Side-chain swaps in a minibinder against a TonB C-terminal domain-containing protein

The surface this binder covers is made of a short stretch of helix, the loops on either side of it, and the end of the target chain. It is largely hydrophobic around the helix and becomes more polar toward the C-terminus. The target is a TonB C-terminal domain-containing protein from Acetobacteraceae, and the design is a 94-residue minibinder that meets it with its first and second helices.

Target sequence: MKKFLLLVSVVGLSGGAFAHAEVAGASQLLTKGPVYPAAMLVKNETGHVTLTADIDKTGHTVNCQIIATTNPGFNESALDYCRRELYRPAARNGHPVVEHRHRINVDFSLDK

Starting binder: SNDQEAENKRLAQESFDLLKGFLVYLDGKAKDLKAMGKLGPEARKTLRKVTDRNERLEQALDKDTMKDVDPKDIADLQKKAAKVRKKLEALAAQ

Folding the sequences together gives this model.
Amino acid sequence: MKKFLLLVSVVGLSGGAFAHAEVAGASQLLTKGPVYPAAMLVKNETGHVTLTADIDKTGHTVNCQIIATTNPGFNESALDYCRRELYRPAARNGHPVVEHRHRINVDFSLDK
Amino acid sequence: SNDQEAENKRLAQESFDLLKGFLVYLDGKAKDLKAMGKLGPEARKTLRKVTDRNERLEQALDKDTMKDVDPKDIADLQKKAAKVRKKLEALAAQ
């Protein structure tokens, strides 16, 4: 009883925290940031655009769609940013997989 | 399509013309700051704001963003924007 209970407890302590199947979401690579639209820059306007995109197995965005915007004057710049972005693709157990509806938040702010 | 390409060219030219006018404004602000001599705290806030705006203008002149604008016009405005940036850097250093 004592040795078997200790072995079960040791396995439980050391093995109980063993990682599950590793899933990593897509992560942004270093690329150019979004370009401030000229009309918005000269008017001193700010905004925020939320998009979704699929991230394919090569890390490219597909199907960029705006789901929320505070000012449509930023929409085309946010879409251009989404289409140019490059990601490290999502992975399941170290193998690249498509990530669907990856959320992208684009903030257009200026110094006050 | 040809209609989409023509619209893209018109929008790019309109954006470029806005940036060109805006750079004249930013250069004027840089000259005003230089004329003040030693900059107080409020003038230094203005300097940071003008510097930020000039940087965003330079980013907007990226070749991929402005591919439908005459490359010579882009290069000319980039050169002018770099001169304004140098003025602002010199002001920040004093």

All structures here are computed, and each outcome reflects how a structure prediction model rates the interface, with nothing measured. Every variant is made from the incumbent, the best design up to that point, and compared with it.

L18F enlarges a leucine on the binder's first helix that rests against the target's Ala38 and Ala39. The variant scores far below the incumbent, and the binder can no longer be placed with confidence. Alanines let a neighbouring helix come very close, so there may be no room for a rigid aromatic ring.

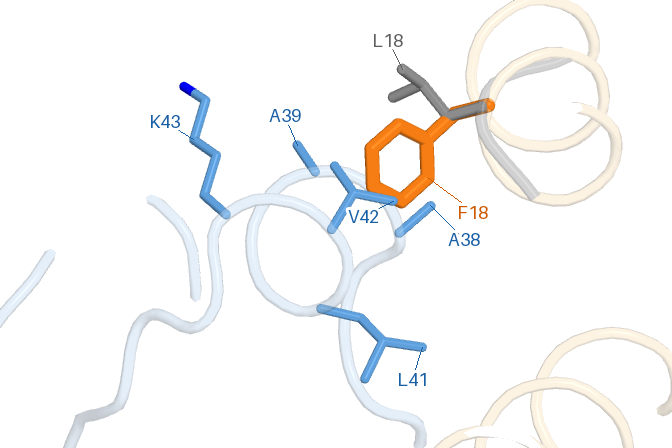
L18F laid onto the earlier pose, with the old side chain gray, the new one orange, and target residues Ala38, Ala39, Leu41, Val42 and Lys43 blue. These views use one predicted model apiece and draw its polar contacts as dashes; the text follows the consensus of the predictions, so the two can differ.

One turn along the same helix, F22Y adds a hydroxyl to the ring that covers the target's Leu41 and Val42. Predicted affinity is essentially unchanged, and the incumbent stays. Tyrosine touches the same residues, which suggests that the ring does the work and the hydroxyl is simply accommodated.

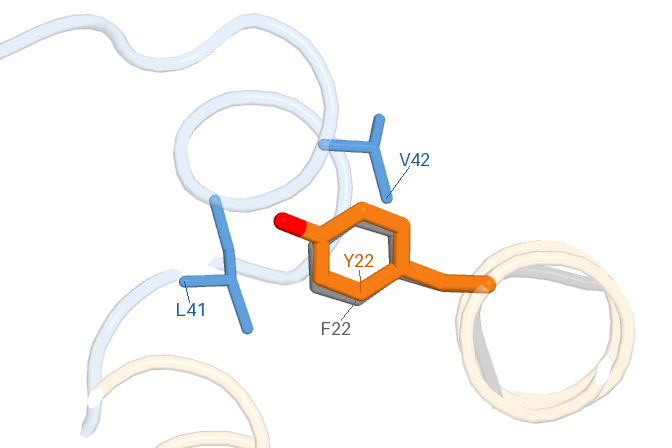
F22Y beside the target's Leu41 and Val42.

On the binder's second helix, Asp62 forms a salt bridge with the target's Lys32, and D62E lengthens it by a methylene. The predicted loss is large, with no reliable binding arrangement left. Since the charge is preserved, the cause may lie in reach or in local backbone preferences, though the contacts do not settle it.

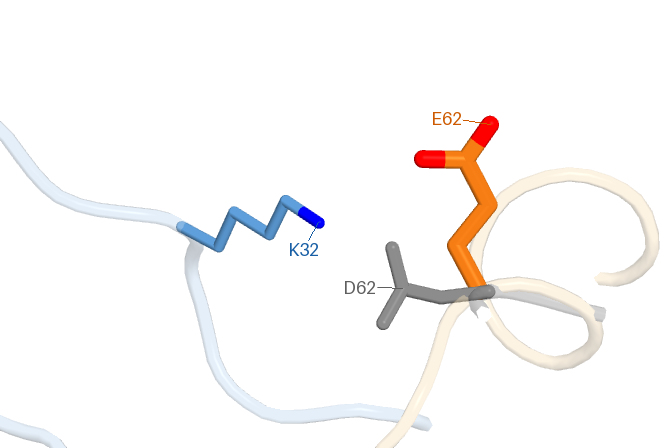
D62E overlaid on the earlier pose, near the target's Lys32.

R56Y replaces a second-helix arginine that lies across the target's Tyr36, Leu41 and Leu110 and hydrogen bonds to the backbone of Ser109. The modelled interface deteriorates sharply, leaving the binder's position uncertain. An arginine can bend to fit among those side chains, whereas a broad, stiff ring probably cannot.

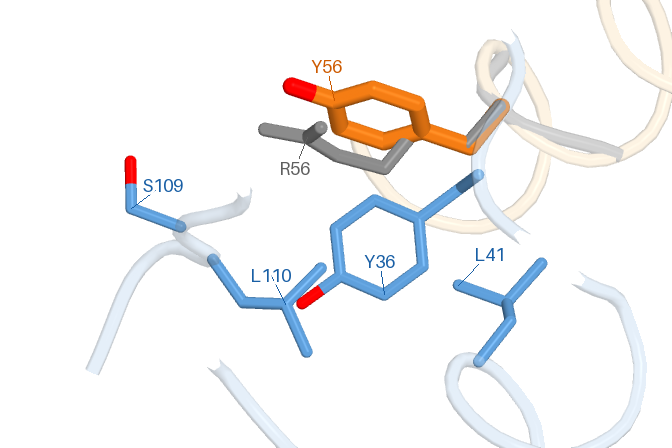
R56Y on the earlier pose, with the target's Tyr36, Leu41, Ser109 and Leu110.

L18D puts a short, acidic side chain where the binder's leucine meets the target's Ala38 and Ala39. This is expected to hurt badly, and no dependable complex emerges. Burying a carboxylate against methyl groups would strip it of water without offering a partner. Taken with the phenylalanine, it suggests that both size and hydrophobicity matter here.

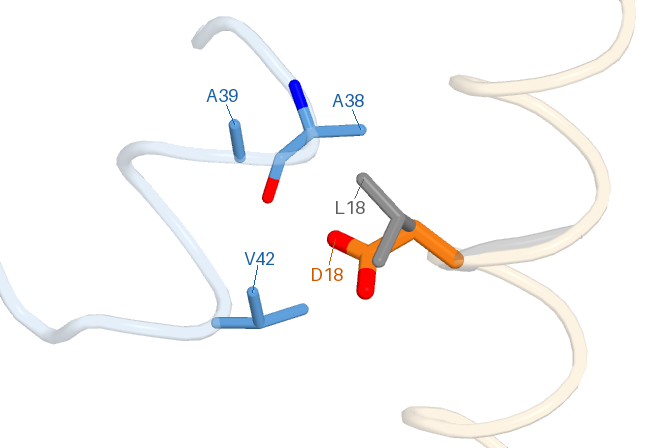
L18D placed on the earlier pose, facing the target's Ala38, Ala39 and Val42.

F22M exchanges the binder's ring over the target's Leu41 and Val42 for a flexible thioether chain. It scores level with the incumbent and is not carried forward. Methionine keeps those contacts, and the binder's Leu18 now also reaches the target's Val42. Aromaticity appears dispensable as long as a nonpolar side chain covers the patch.

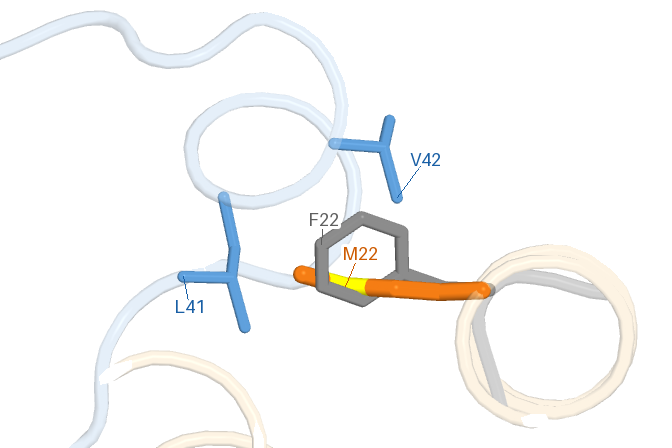
F22M with the target's Leu41 and Val42.

Arg53, on the binder's second helix, hydrogen bonds to the target's Asn44 and leans against Leu110, and R53H turns it into a histidine. Predicted affinity is far lower, and the model cannot settle on a placement. Histidine is shorter and mostly uncharged, so it likely cannot supply both the aliphatic stem and the distant hydrogen bond donor.

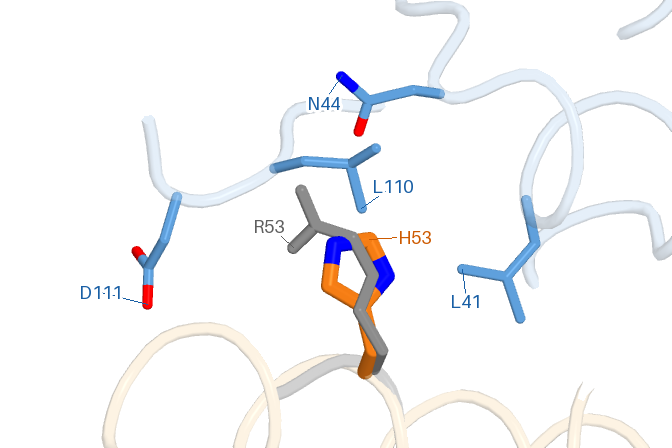
R53H superposed on the earlier pose, among the target's Leu41, Asn44, Leu110 and Asp111.

D64W introduces a tryptophan in the binder loop after the second helix, where the aspartate has no consistent contact with the target. The result is a large predicted loss and an ill-defined complex. No lost contact explains this. The aspartate may help shape the loop, or the indole may be too bulky for its surroundings.

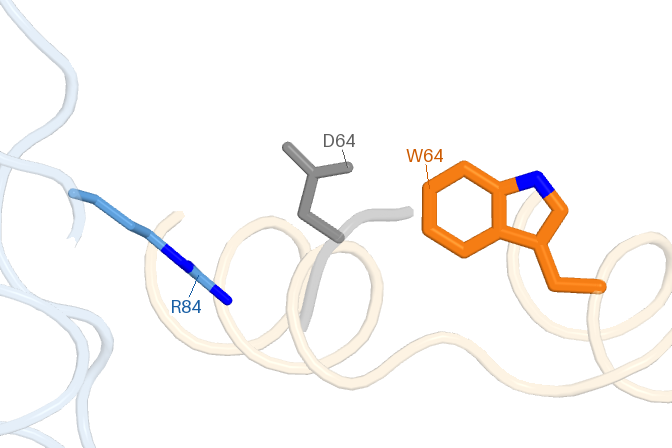
D64W laid onto the earlier pose, with the target's Arg84.

D62Q gives the binder a longer, neutral amide in place of the aspartate paired with the target's Lys32. It scores far below the incumbent, with no trustworthy pose to inspect. Losing the charge cannot be the whole account of this position, because glutamate keeps it and fares as poorly. The short side chain of aspartate may be what matters.

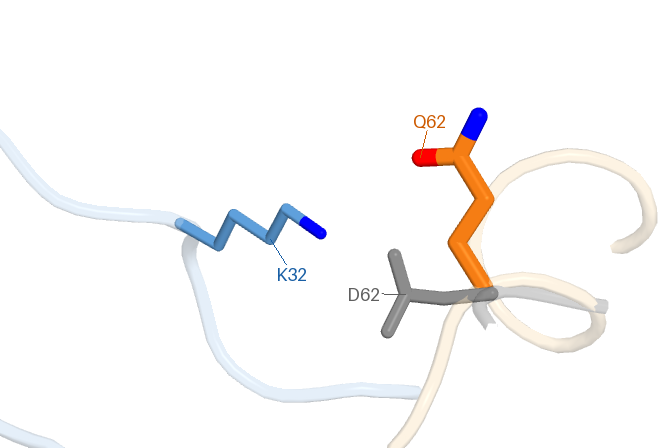
D62Q on the earlier pose, next to the target's Lys32.

R56E reverses the charge of the binder residue that spans the target's Tyr36, Leu41 and Leu110 and bonds to the Ser109 backbone. Modelled binding falls steeply, and the docking becomes unreliable. A carboxylate is probably costly to hold against this hydrophobic patch, whereas arginine's longer chain can carry its charge out to the rim.

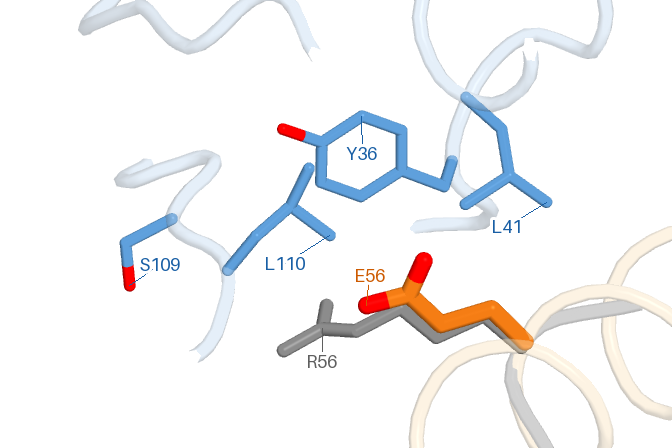
R56E overlaid on the earlier pose, showing the target's Tyr36, Leu41, Ser109 and Leu110.

K49D reverses a charge earlier in the binder's second helix, where the lysine only grazes the target's Asp111 and Lys112. The swap is expected to hurt a great deal, and the prediction offers no firm placement. Repulsion from Asp111 is a plausible reason, since charges can act on each other without close packing.

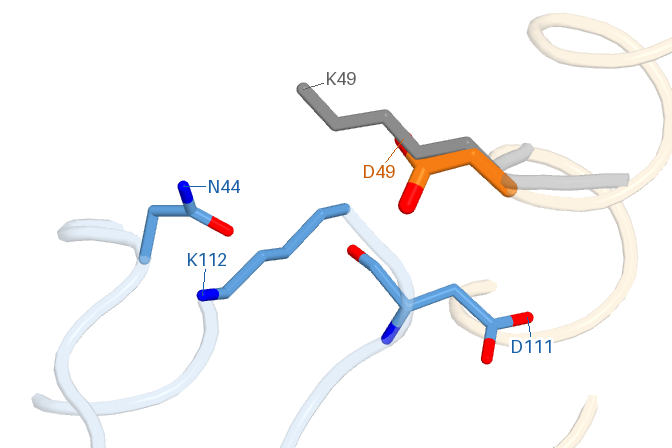
K49D set on the earlier pose, near the target's Asn44, Asp111 and Lys112.

F22I puts a beta-branched side chain where the binder's phenylalanine sits on the target's Leu41 and Val42. The modelled interface deteriorates so far that its geometry is no longer credible. Hydrophobicity alone is evidently insufficient. Phenylalanine, tyrosine and methionine all extend farther from the backbone, so isoleucine may fall short, or its branch may crowd the site.

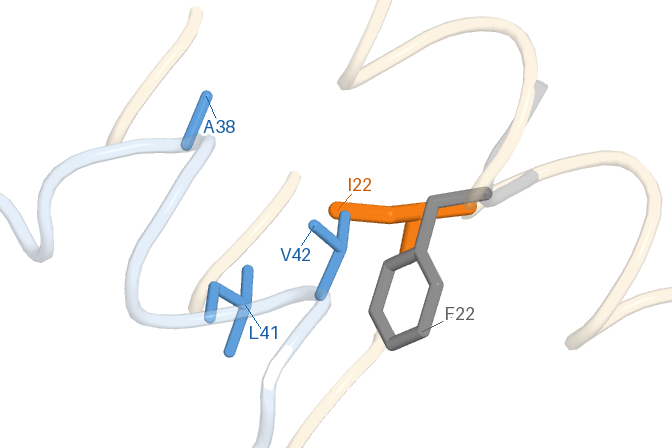
F22I on the earlier pose, opposite the target's Ala38, Leu41 and Val42.

K63S shortens a lysine in the binder loop following the second helix, a residue with no persistent partner on the target. This variant scores above the starting design and becomes the incumbent. Ser63 now sits against the target's Val35. A small, neutral residue probably lets the loop approach a nonpolar side chain that a long, charged one suits poorly.

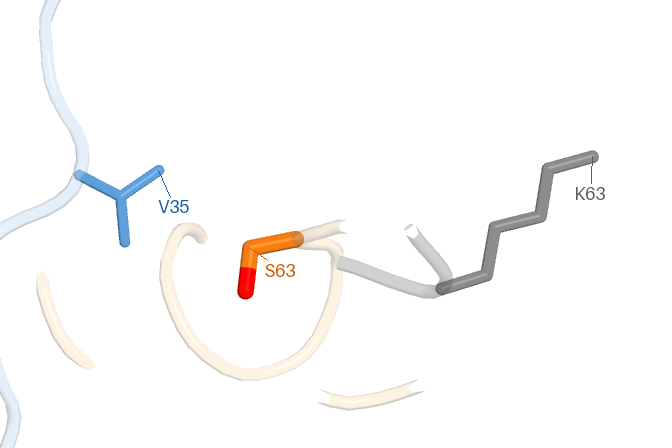
K63S beside the target's Val35, with the old binder laid onto the new pose.

With Ser63 in place, R56N substitutes a short amide for the binder arginine that contacts the target's Tyr36, Leu41, Leu110 and Ser109 backbone. Predicted affinity is lower, and the swap is dropped. Asparagine retains Tyr36 and Leu41 but loses Leu110 and the hydrogen bond, while the binder's Lys49 comes against the target's Asp111. The amide seems too small and polar to cover the patch well.

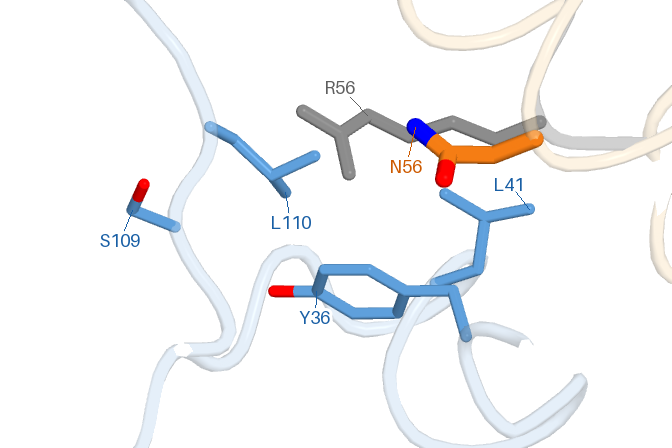
R56N with the target's Tyr36, Leu41, Ser109 and Leu110.

R56I replaces that same arginine, with its hydrophobic contacts and its bond to the target's Ser109, by a compact aliphatic residue. The modelled interface improves, and the incumbent now carries K63S+R56I. Isoleucine touches the target's Tyr36, Leu41 and Leu110 without the hydrogen bond, and the binder's Arg53 gains contact with the target's Leu41. Set beside tyrosine, glutamate and asparagine, this suggests that the site favors well-fitted aliphatic bulk, which the arginine stem supplies only in part.

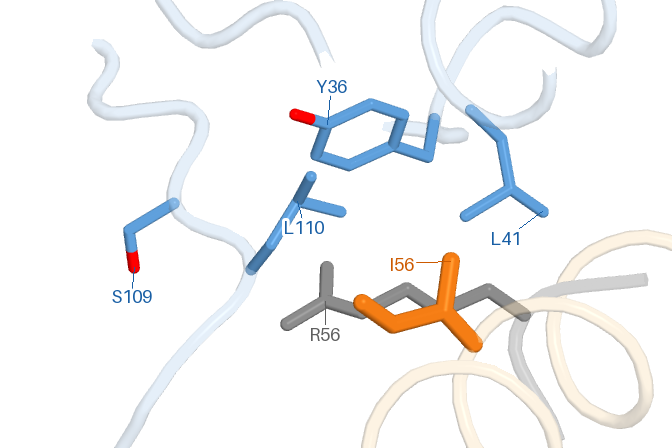
R56I amid the target's Tyr36, Leu41, Ser109 and Leu110.

A turn farther along the binder's second helix, A60I enlarges an alanine that just brushes the target's Val35 and Tyr36. It brings a predicted gain and joins the incumbent. Ile60 makes full contact with both residues, and the binder's Asp52 acquires a hydrogen bond to the backbone of the target's Asp111. The larger side chain likely fills space that alanine leaves open, and may adjust how the whole helix sits.

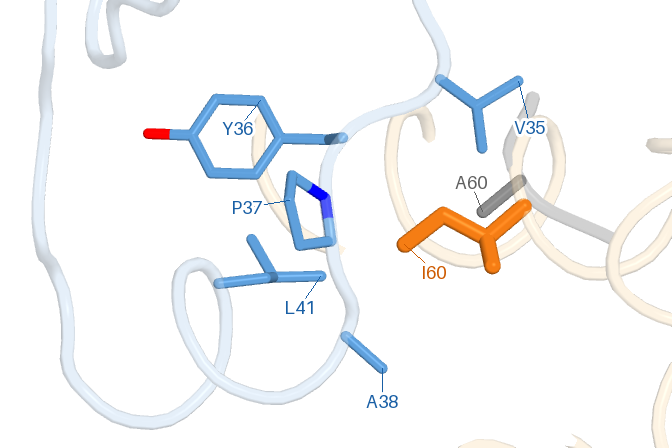
A60I alongside the target's Val35, Tyr36, Pro37, Ala38 and Leu41.

K49R keeps the positive charge of a binder lysine that, in the incumbent, rests on the target's Asp111. Predicted binding is about the same, so the lysine is retained. Arginine makes only glancing contact with Asp111. Together with the aspartate result, this suggests that charge matters more here than close fit.

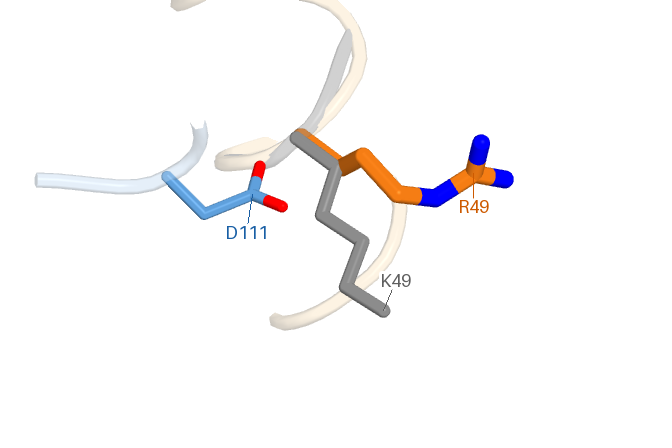
K49R near the target's Asp111.

The best design overall is R56I+A60I+K63S, which scores far above the start and has a confidently predicted interface.

Final binder: SNDQEAENKRLAQESFDLLKGFLVYLDGKAKDLKAMGKLGPEARKTLRKVTDRNEILEQILDSDTMKDVDPKDIADLQKKAAKVRKKLEALAAQ

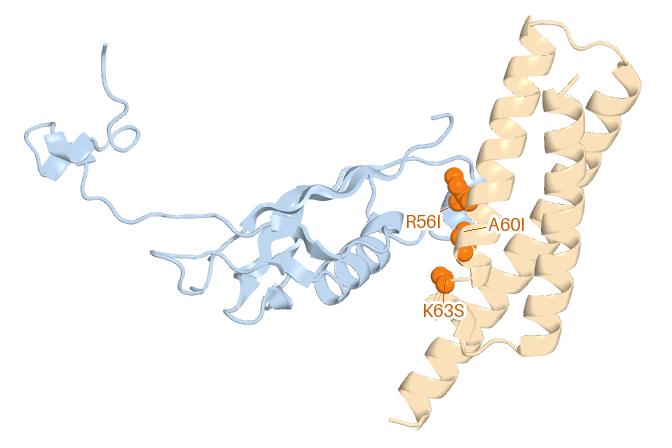
The whole final complex, with the target pale blue, the binder pale orange, and the side chains changed by R56I+A60I+K63S as orange spheres.

What the predictions favor against this target is close nonpolar coverage of its surface from Val35 to Val42. On the binder's first helix, Leu18 and Leu19 cover the target's Ala39 and Ala38, and position 22 needs a long, largely nonpolar side chain over the target's Leu41 and Val42, with phenylalanine, tyrosine and methionine about equal. On the second helix, isoleucine is favored at 56, against the target's Tyr36 and Leu41, and at 60, against Val35 and Tyr36. A small residue at binder position 63 extends the coverage, and in the final model both Ser63 and the binder's Thr65 touch the target's Val35.

At the polar end, the predictions favor a positive residue at binder position 49 and arginine at 53. In the final model, Arg53 lies against the target's Leu41 and Leu110, the latter no longer contacted by the binder's Ile56. It also hydrogen bonds to the target's Asn44 and forms a salt bridge with Asp111. These positive charges may offset the binder's Asp52, which bonds to the Asp111 backbone but brings like charges close together. Aspartate is also best kept at binder positions 62 and 64: neither is a steady contact in the final model, yet every replacement tried in the starting design gives a large predicted loss.

The binder choices to avoid, on these predictions, are a ring or an acid at 18, isoleucine at 22, an acid at 49, histidine at 53, and a bulky ring, an acid or a short amide at 56.